# Design review: a minibinder against ClpS

The target was the ATP-dependent Clp protease adapter protein ClpS from Bacillota: MSQVKKEQSKKTGIKIKFKEPSLYDVIMLNDDFTTMDFVVAILTELFDKNQPEAVELMLKVHKEGQAAVARYPFDIAETKRRAAVERARAEGFPFQLRLDKV

The starting design was an 89-residue minibinder: EEEEPLDREERRELRELLREVRRRNPKREFREILRFLRSQGEKGYVEELEKSVEVLIRYLPEREARQLRRVLRFLRRVRRRRRRRRRRQ

The two are predicted to dock like this:
């Protein structure tokens, strides 16, 4: 009748750790060509900012050359970084994001 | 505290004001800020736009900030009119 059993719950000697994943800051870099409309759209649509928050971050990036705009585990941070850069290149902007391990 | 976009006449007034402000300052960065404000005024919410202008005023040199205070006063006038309308309902 039943032929195959899937062994589950094999414990490991390490006990898959339930500690917090490593976090990464998403760092936005300044450039002279990407428009304010694009930056605000990216920050509001991909990085969960409201419009005034996005404007403030954009001004910080302009003044300081860069700023951290968000913090996520690696997979989420990299997915959002890639999506943002792809949208920028589609519009011809040199917009850049970097991930820094926290 | 219902957010509403600018109506057609309010958008026209904003465009005229931003054009006047732009004429007074030829700097590319400031013109880009004004272009952004015009774009957001065509589609955005009045309260969010007002808050964005407040942020810009804090971060810009006094010459540019003074001009943006004219824009802020306009937006506050729009919000006062909407509060009056709500009280009468």
């Amino acid at each position: 009748m039943s032929q195959v059993k899937k062994e589950q719950s094999k414990k490991t000697g390490i006990k898959i750790k339930f500690k917090e994943p490593s976090l990464y800051d998403v760092i936005m870099l300044n450039d002279d060509f990407t428009t304010m409309d694009f930056v605000v759209a990216i920050l509001t649509e991909l990085f969960d900012k409201n419009q005034p928050e996005a404007v403030e971050l954009m001004l910080k990036v302009h003044k300081e050359g860069q700023a951290a705009v968000a913090r996520y585990p690696f997979d989420i941070a990299e997915t959002k970084r890639r999506a943002a850069v792809e949208r920028a290149r589609a519009e011809g902007f040199p917009f850049q994001l970097r991930l820094d391990k926290v | 505290e219902e957010e509403e976009p600018l109506d057609r006449e309010e958008r026209r007034e904003l465009r005229e004001l931003l054009r006047e402000v732009r004429r007074r300052n030829p700097k590319r960065e400031f013109r880009e800020i004004l272009r952004f404000l015009r774009s957001q005024g065509e589609k955005g919410y009045v309260e969010e736009l007002e808050k964005s202008v407040e942020v810009l005023i804090r971060y810009l040199p006094e010459r540019e900030a003074r001009q943006l205070r004219r824009v802020l006063r306009f937006l506050r006038r729009v919000r006062r009119r909407r509060r009056r309308r709500r009280r009468r309902q």

The site on ClpS was mostly helical. It mixed nonpolar side chains (M36, V40, P52, V55, M58, L59) with acidic ones (D37, E56) and other polar groups (Q51, H62, K63). The starting binder met it with two helices. Helix 2 placed I33, F36 and Q40 against the patch around target M36 and D37, while helix 3, from E48 to Y59, ran along target Q51, P52, V55, E56 and L59.

All structures here were computer models, and all effects on binding were predicted from them rather than measured. Each mutant was made from, and compared with, the best design so far, called the incumbent.

## 1. S52->Q

Binder S52, in helix 3, formed a hydrogen bond with target Q51. Swapping it for glutamine produced a large predicted loss, and the starting design stayed the incumbent.

The glutamine lay against target M36 instead, and the binder shifted. Binder Q40 came away from target Q51, and binder Y59 from target E56. The longer side chain probably could not fit the original arrangement.

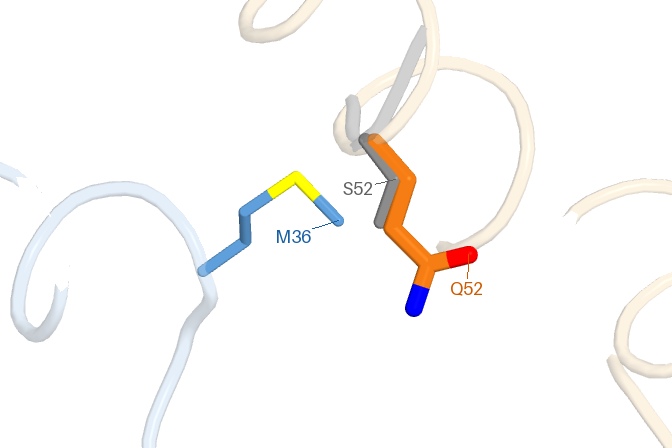
S52->Q near target M36, with the old binder laid onto the new pose, the old side chain in gray, the new in orange and the target in blue. Each close-up shows one of several predicted models, with close polar atoms joined by dashes; only those that persist from model to model count as bonds in the text.

## 2. F36->L

Binder F36, in helix 2, spread its ring across target M36, D37, V40 and V55. With leucine there, computed binding went up, and this mutant became the incumbent.

Leucine kept target D37 and V40, and binder Y59 gained contact with target K63. Hydrogen bonds from binder Q40, S52 and Y59 were lost, so the contacts alone did not explain the gain. A smaller nonpolar side chain may have let the helices settle more comfortably.

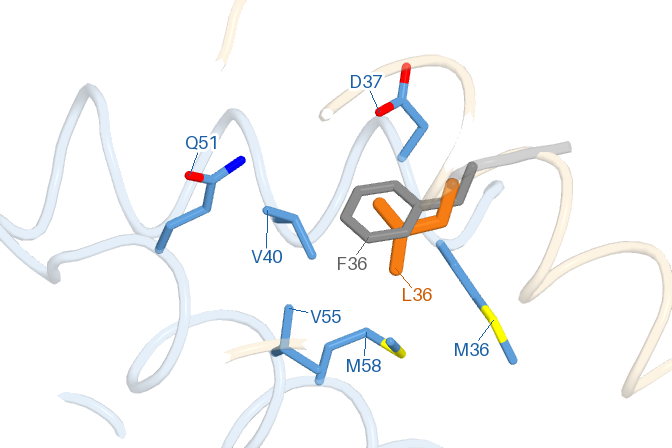
F36->L among target M36, D37, V40, Q51, V55 and M58.

## 3. S39->Q

In the new incumbent, S39 of helix 2 was hydrogen-bonded to target D37. Glutamine in its place was expected to reduce affinity and was not kept.

It only grazed D37. New contacts elsewhere, including hydrogen bonds to target Q51 and E56, did not compensate. The likely cost was giving up a steady contact with the aspartate for a long, flexible side chain.

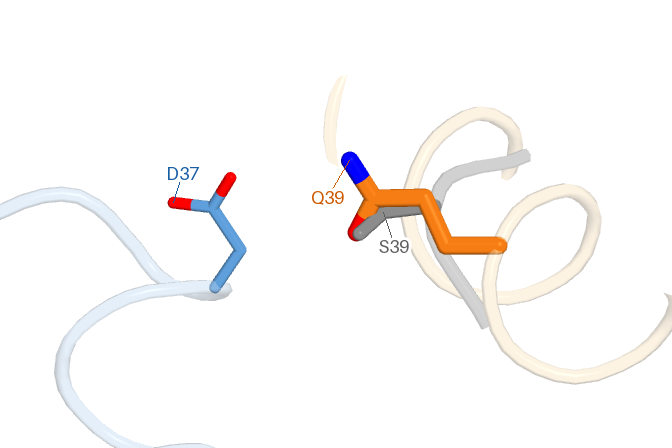
S39->Q beside target D37.

## 4. S39->I

This swap replaced the same serine, and its hydrogen-bonding hydroxyl, with isoleucine. Computed binding was essentially unchanged, so serine stayed.

Isoleucine rested against target D37, and binder R35 formed a salt bridge with that aspartate. Together these may have offset the missing hydrogen bond.

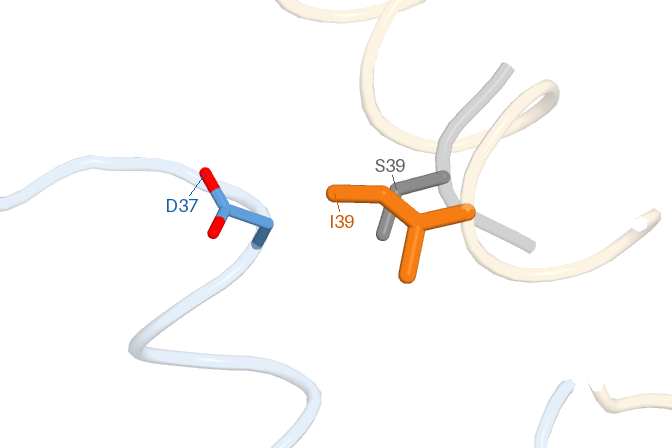
S39->I beside target D37.

## 5. E32->L

Binder E32, in helix 2, lay against target M36 and formed a hydrogen bond with its backbone. Computed binding fell sharply with leucine, and the incumbent stood.

Leucine hardly reached M36. Binder E29 also lost its packing against target H62, and binder S39 its hydrogen bond to target D37. Although a nonpolar residue might seem a natural partner for methionine, leucine's side chain cannot accept a hydrogen bond, and the glutamate probably helped position helix 2.

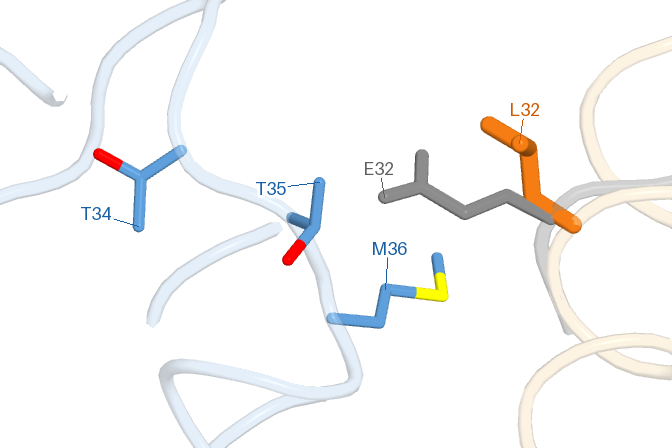
E32->L near target T34, T35 and M36.

## 6. S39->G

Glycine removed the binder side chain that bonded to target D37. The result was a predicted loss, and the swap was dropped.

Position 39 no longer made a lasting contact with the target, although binder E29 and E32 picked up target M36 and T35, respectively. Losing the hold on D37 was a plausible cause, and glycine's flexibility may also have weakened the helix.

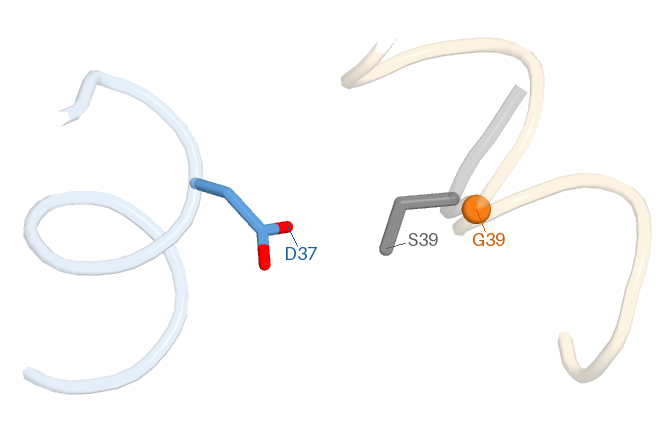
S39->G beside target D37.

## 7. E29->Y

Binder E29, in helix 2, sat against target H62 and was hydrogen-bonded to it. Tyrosine lowered computed binding, so glutamate was retained.

The ring only brushed target M36 and H62, while binder Y59 traded target K63 for E56. A carboxylate is a good partner for histidine, and the bulkier tyrosine apparently offered no equivalent.

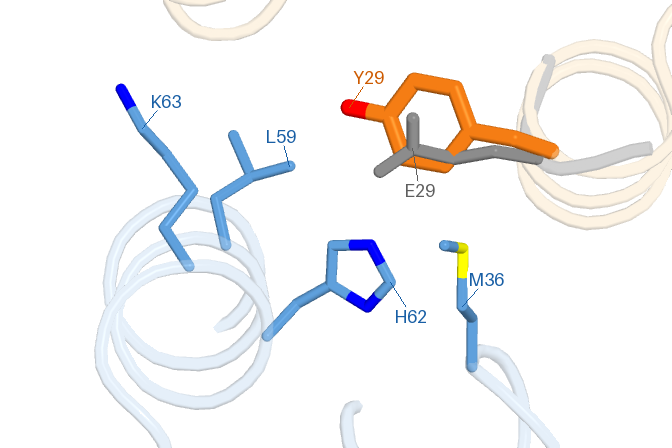
E29->Y with target M36, L59, H62 and K63.

## 8. L56->G

Binder L56, in helix 3, covered the nonpolar target residues V55 and L59. Cutting it back to glycine was expected to reduce affinity, and the incumbent was unchanged.

Only a faint contact with target L59 remained at this position. Elsewhere, hydrogen bonds to target Q51 and E56 appeared, while the one from binder S39 to target D37 disappeared. The loss probably reflected poorer hydrophobic burial, perhaps with a less stable helix.

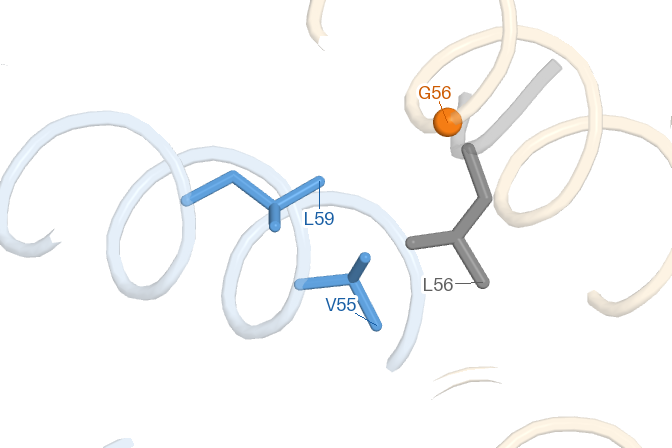
L56->G facing target V55 and L59.

## 9. L49->A

Binder L49, in helix 3, made only glancing contact with target Q51. Alanine brought a large predicted loss and was not carried forward.

The alanine had no consistent partner on the target, and binder L36 lost contact with target D37. These small changes did not account for the size of the effect. Leucine may have supported the binder's own fold, holding its helices in register.

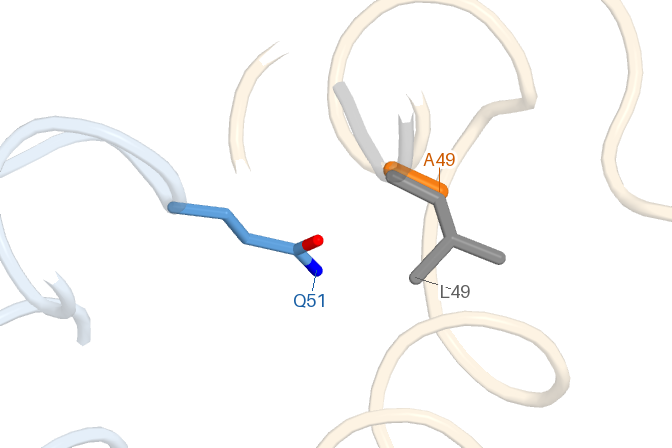
L49->A near target Q51.

## 10. S52->D

In the incumbent, binder S52 lightly touched target Q51, P52 and V55. With aspartate, computed binding dropped steeply, and serine stayed.

The mutant could not be placed reliably on the target, so its contacts were unknown. Taken with the glutamine result, this suggested a tight space, where burying a charge would add a further cost.

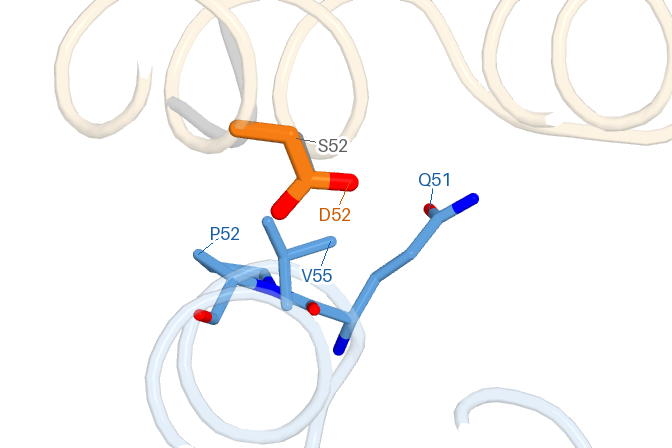
S52->D laid onto the earlier design's pose, with target Q51, P52 and V55.

## 11. E32->W

Tryptophan replaced the binder glutamate that contacted target M36 and bonded to its backbone. The swap was expected to reduce affinity greatly and was set aside.

No dependable binding arrangement emerged, leaving the cause uncertain. Like leucine, tryptophan removed the carboxylate, and its large ring may also have been hard to accommodate.

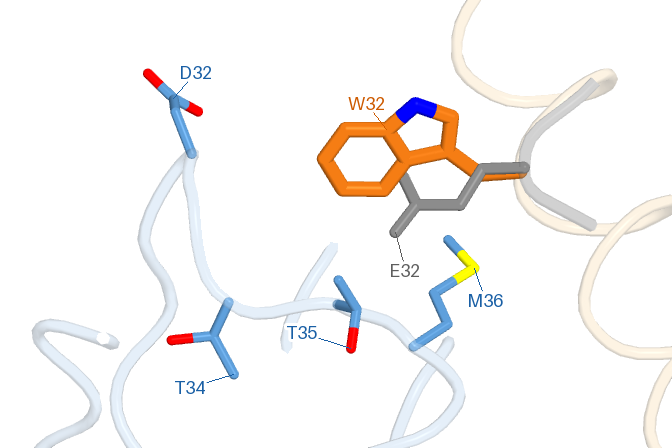
E32->W near target D32, T34, T35 and M36.

## 12. L36->Y

Binder L36 rested against target D37 and V40. Changing it to tyrosine gave a large predicted loss, so leucine remained.

Tyrosine reached target M36, D37, V40 and V55, as phenylalanine had, and formed a hydrogen bond with target Q51. Binder Q40 and Y59 gained hydrogen bonds too. However, binder E32 lost its hold on target M36 entirely. The ring may have displaced helix 2, with the hydroxyl adding bulk and a cost for burial. More contacts did not mean better predicted binding.

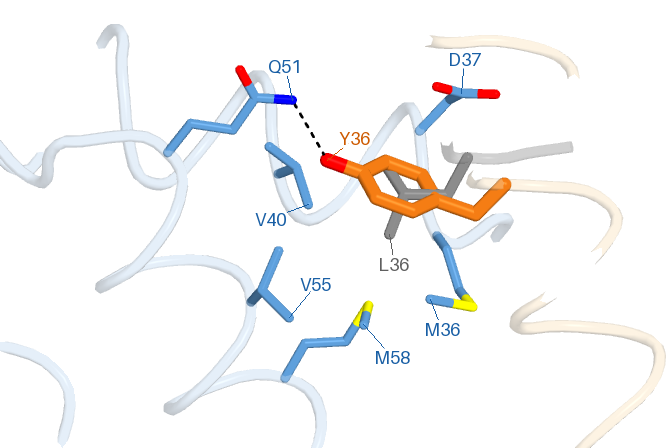
L36->Y among target M36, D37, V40, Q51, V55 and M58.

## 13. Y59->Q

Binder Y59, in helix 3, leaned on target L59 and K63. Glutamine left predicted affinity about level, and the incumbent kept its tyrosine.

The new residue still touched target L59 and made a backbone hydrogen bond with target K63. Target P52 gained contact with binder V55 and lost it with binder E48. An aromatic ring seemed dispensable here when the same partners stayed engaged.

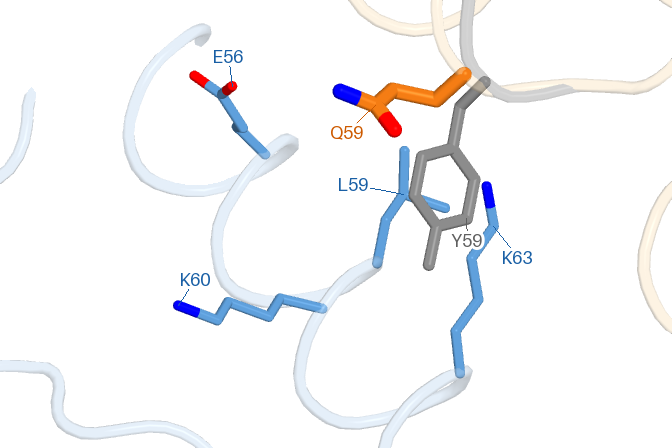
Y59->Q with target E56, L59, K60 and K63.

## 14. E48->K

Binder E48, in helix 3, lay against target Q51 and P52. Reversing its charge with lysine sent computed binding far down, and the swap was discarded.

The modelled complex was too uncertain to show new contacts. Target Q51 and P52 sat at the start of a helix, where exposed backbone amides tend to favor negative charge, which might explain a preference for glutamate.

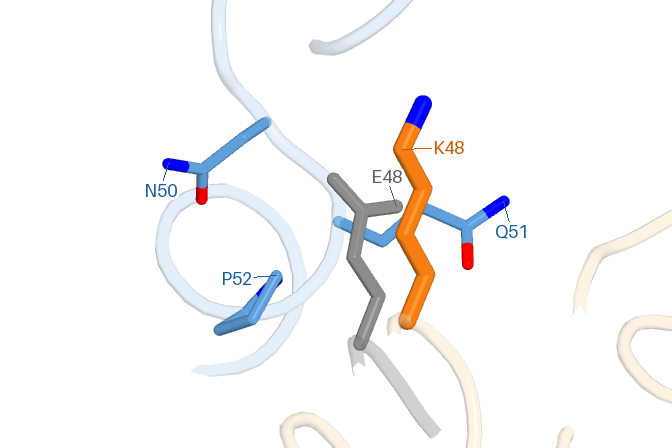
E48->K near target N50, Q51 and P52.

## 15. S39->D

Aspartate took the place of the binder serine bonded to target D37. A large predicted loss followed, and serine was again retained.

The swap put a carboxylate close to that of D37. Repulsion between the like charges probably explained why this mutant fared worse than the uncharged replacements at the same position.

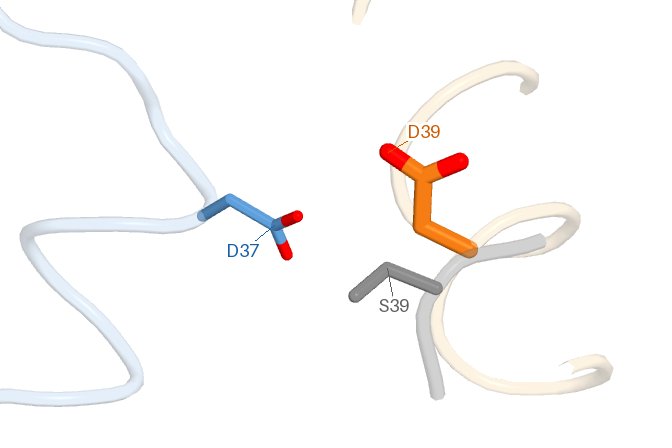
S39->D beside target D37.

## 16. Q40->L

Binder Q40, in helix 2, touched target Q51 but had lacked its hydrogen bond to target D37 since F36->L. Leucine was expected to enhance affinity, and this mutant became the incumbent.

Leucine kept the contact with target Q51, which gained a hydrogen bond with binder S52 and a backbone hydrogen bond with binder E48. Binder L36 now reached target M36, while binder E32 lost its bond to the M36 backbone but stayed in contact. A nonpolar side chain was probably cheaper to bury here and may have improved the fit around Q51.

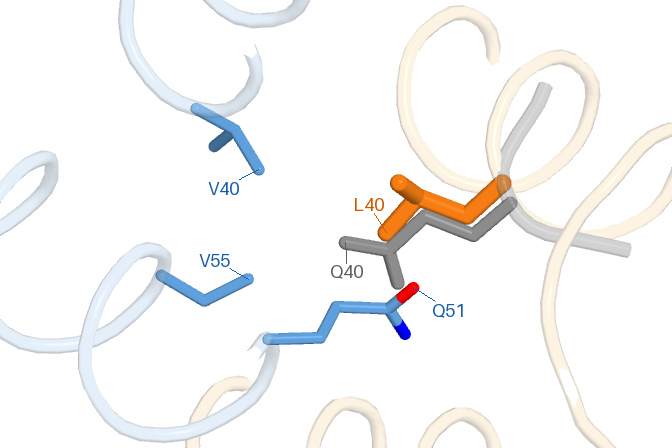
Q40->L with target V40, Q51 and V55.

## 17. P5->L

Binder P5 lay in a loop near the N terminus and had no persistent contact with ClpS. Computed binding hardly moved with leucine, and proline stayed.

Leucine did not engage the target either, so the position was probably too remote to matter.

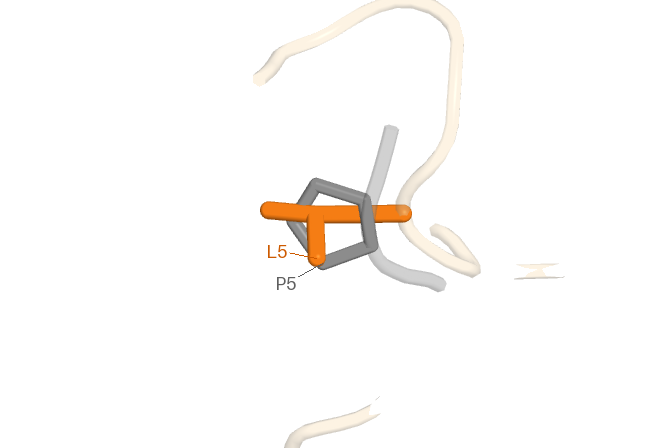
P5->L, with no target residue near enough to be drawn.

## The resulting design

The best design carried F36->L + Q40->L: EEEEPLDREERRELRELLREVRRRNPKREFREILRLLRSLGEKGYVEELEKSVEVLIRYLPEREARQLRRVLRFLRRVRRRRRRRRRRQ

It showed a large predicted gain over the start, and its interface was modelled with confidence.

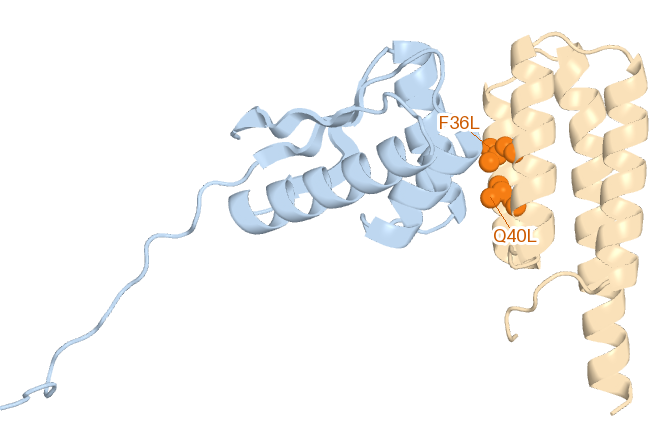
The final complex, with the target in pale blue, the binder in pale orange and the side chains from F36->L + Q40->L as orange spheres.

## What ClpS wants from a binder

On binder helix 2, the predictions favored leucine at 36, against target M36, D37 and V40, and at 40, against target Q51. They preferred glutamate at 29, facing target H62, and at 32, facing target M36, over the more hydrophobic residues tried. Position 39 did best with an uncharged side chain in steady contact with target D37, either serine or isoleucine.

On binder helix 3, they favored glutamate at 48 and a small serine at 52, both beside target Q51, and leucine at 56 over target V55 and L59. Leucine at 49 mattered despite little direct contact, possibly as internal support. Position 59 accepted tyrosine or glutamine against target L59 and K63.

The predictions argued against aromatic rings at binder positions 29, 32 and 36, negative charge at 39, lysine at 48, larger side chains at 52, and trimming 39, 49 or 56. Overall, they rewarded moderately sized nonpolar residues flanked by well-placed polar ones, more than added bulk or extra hydrogen bonds alone.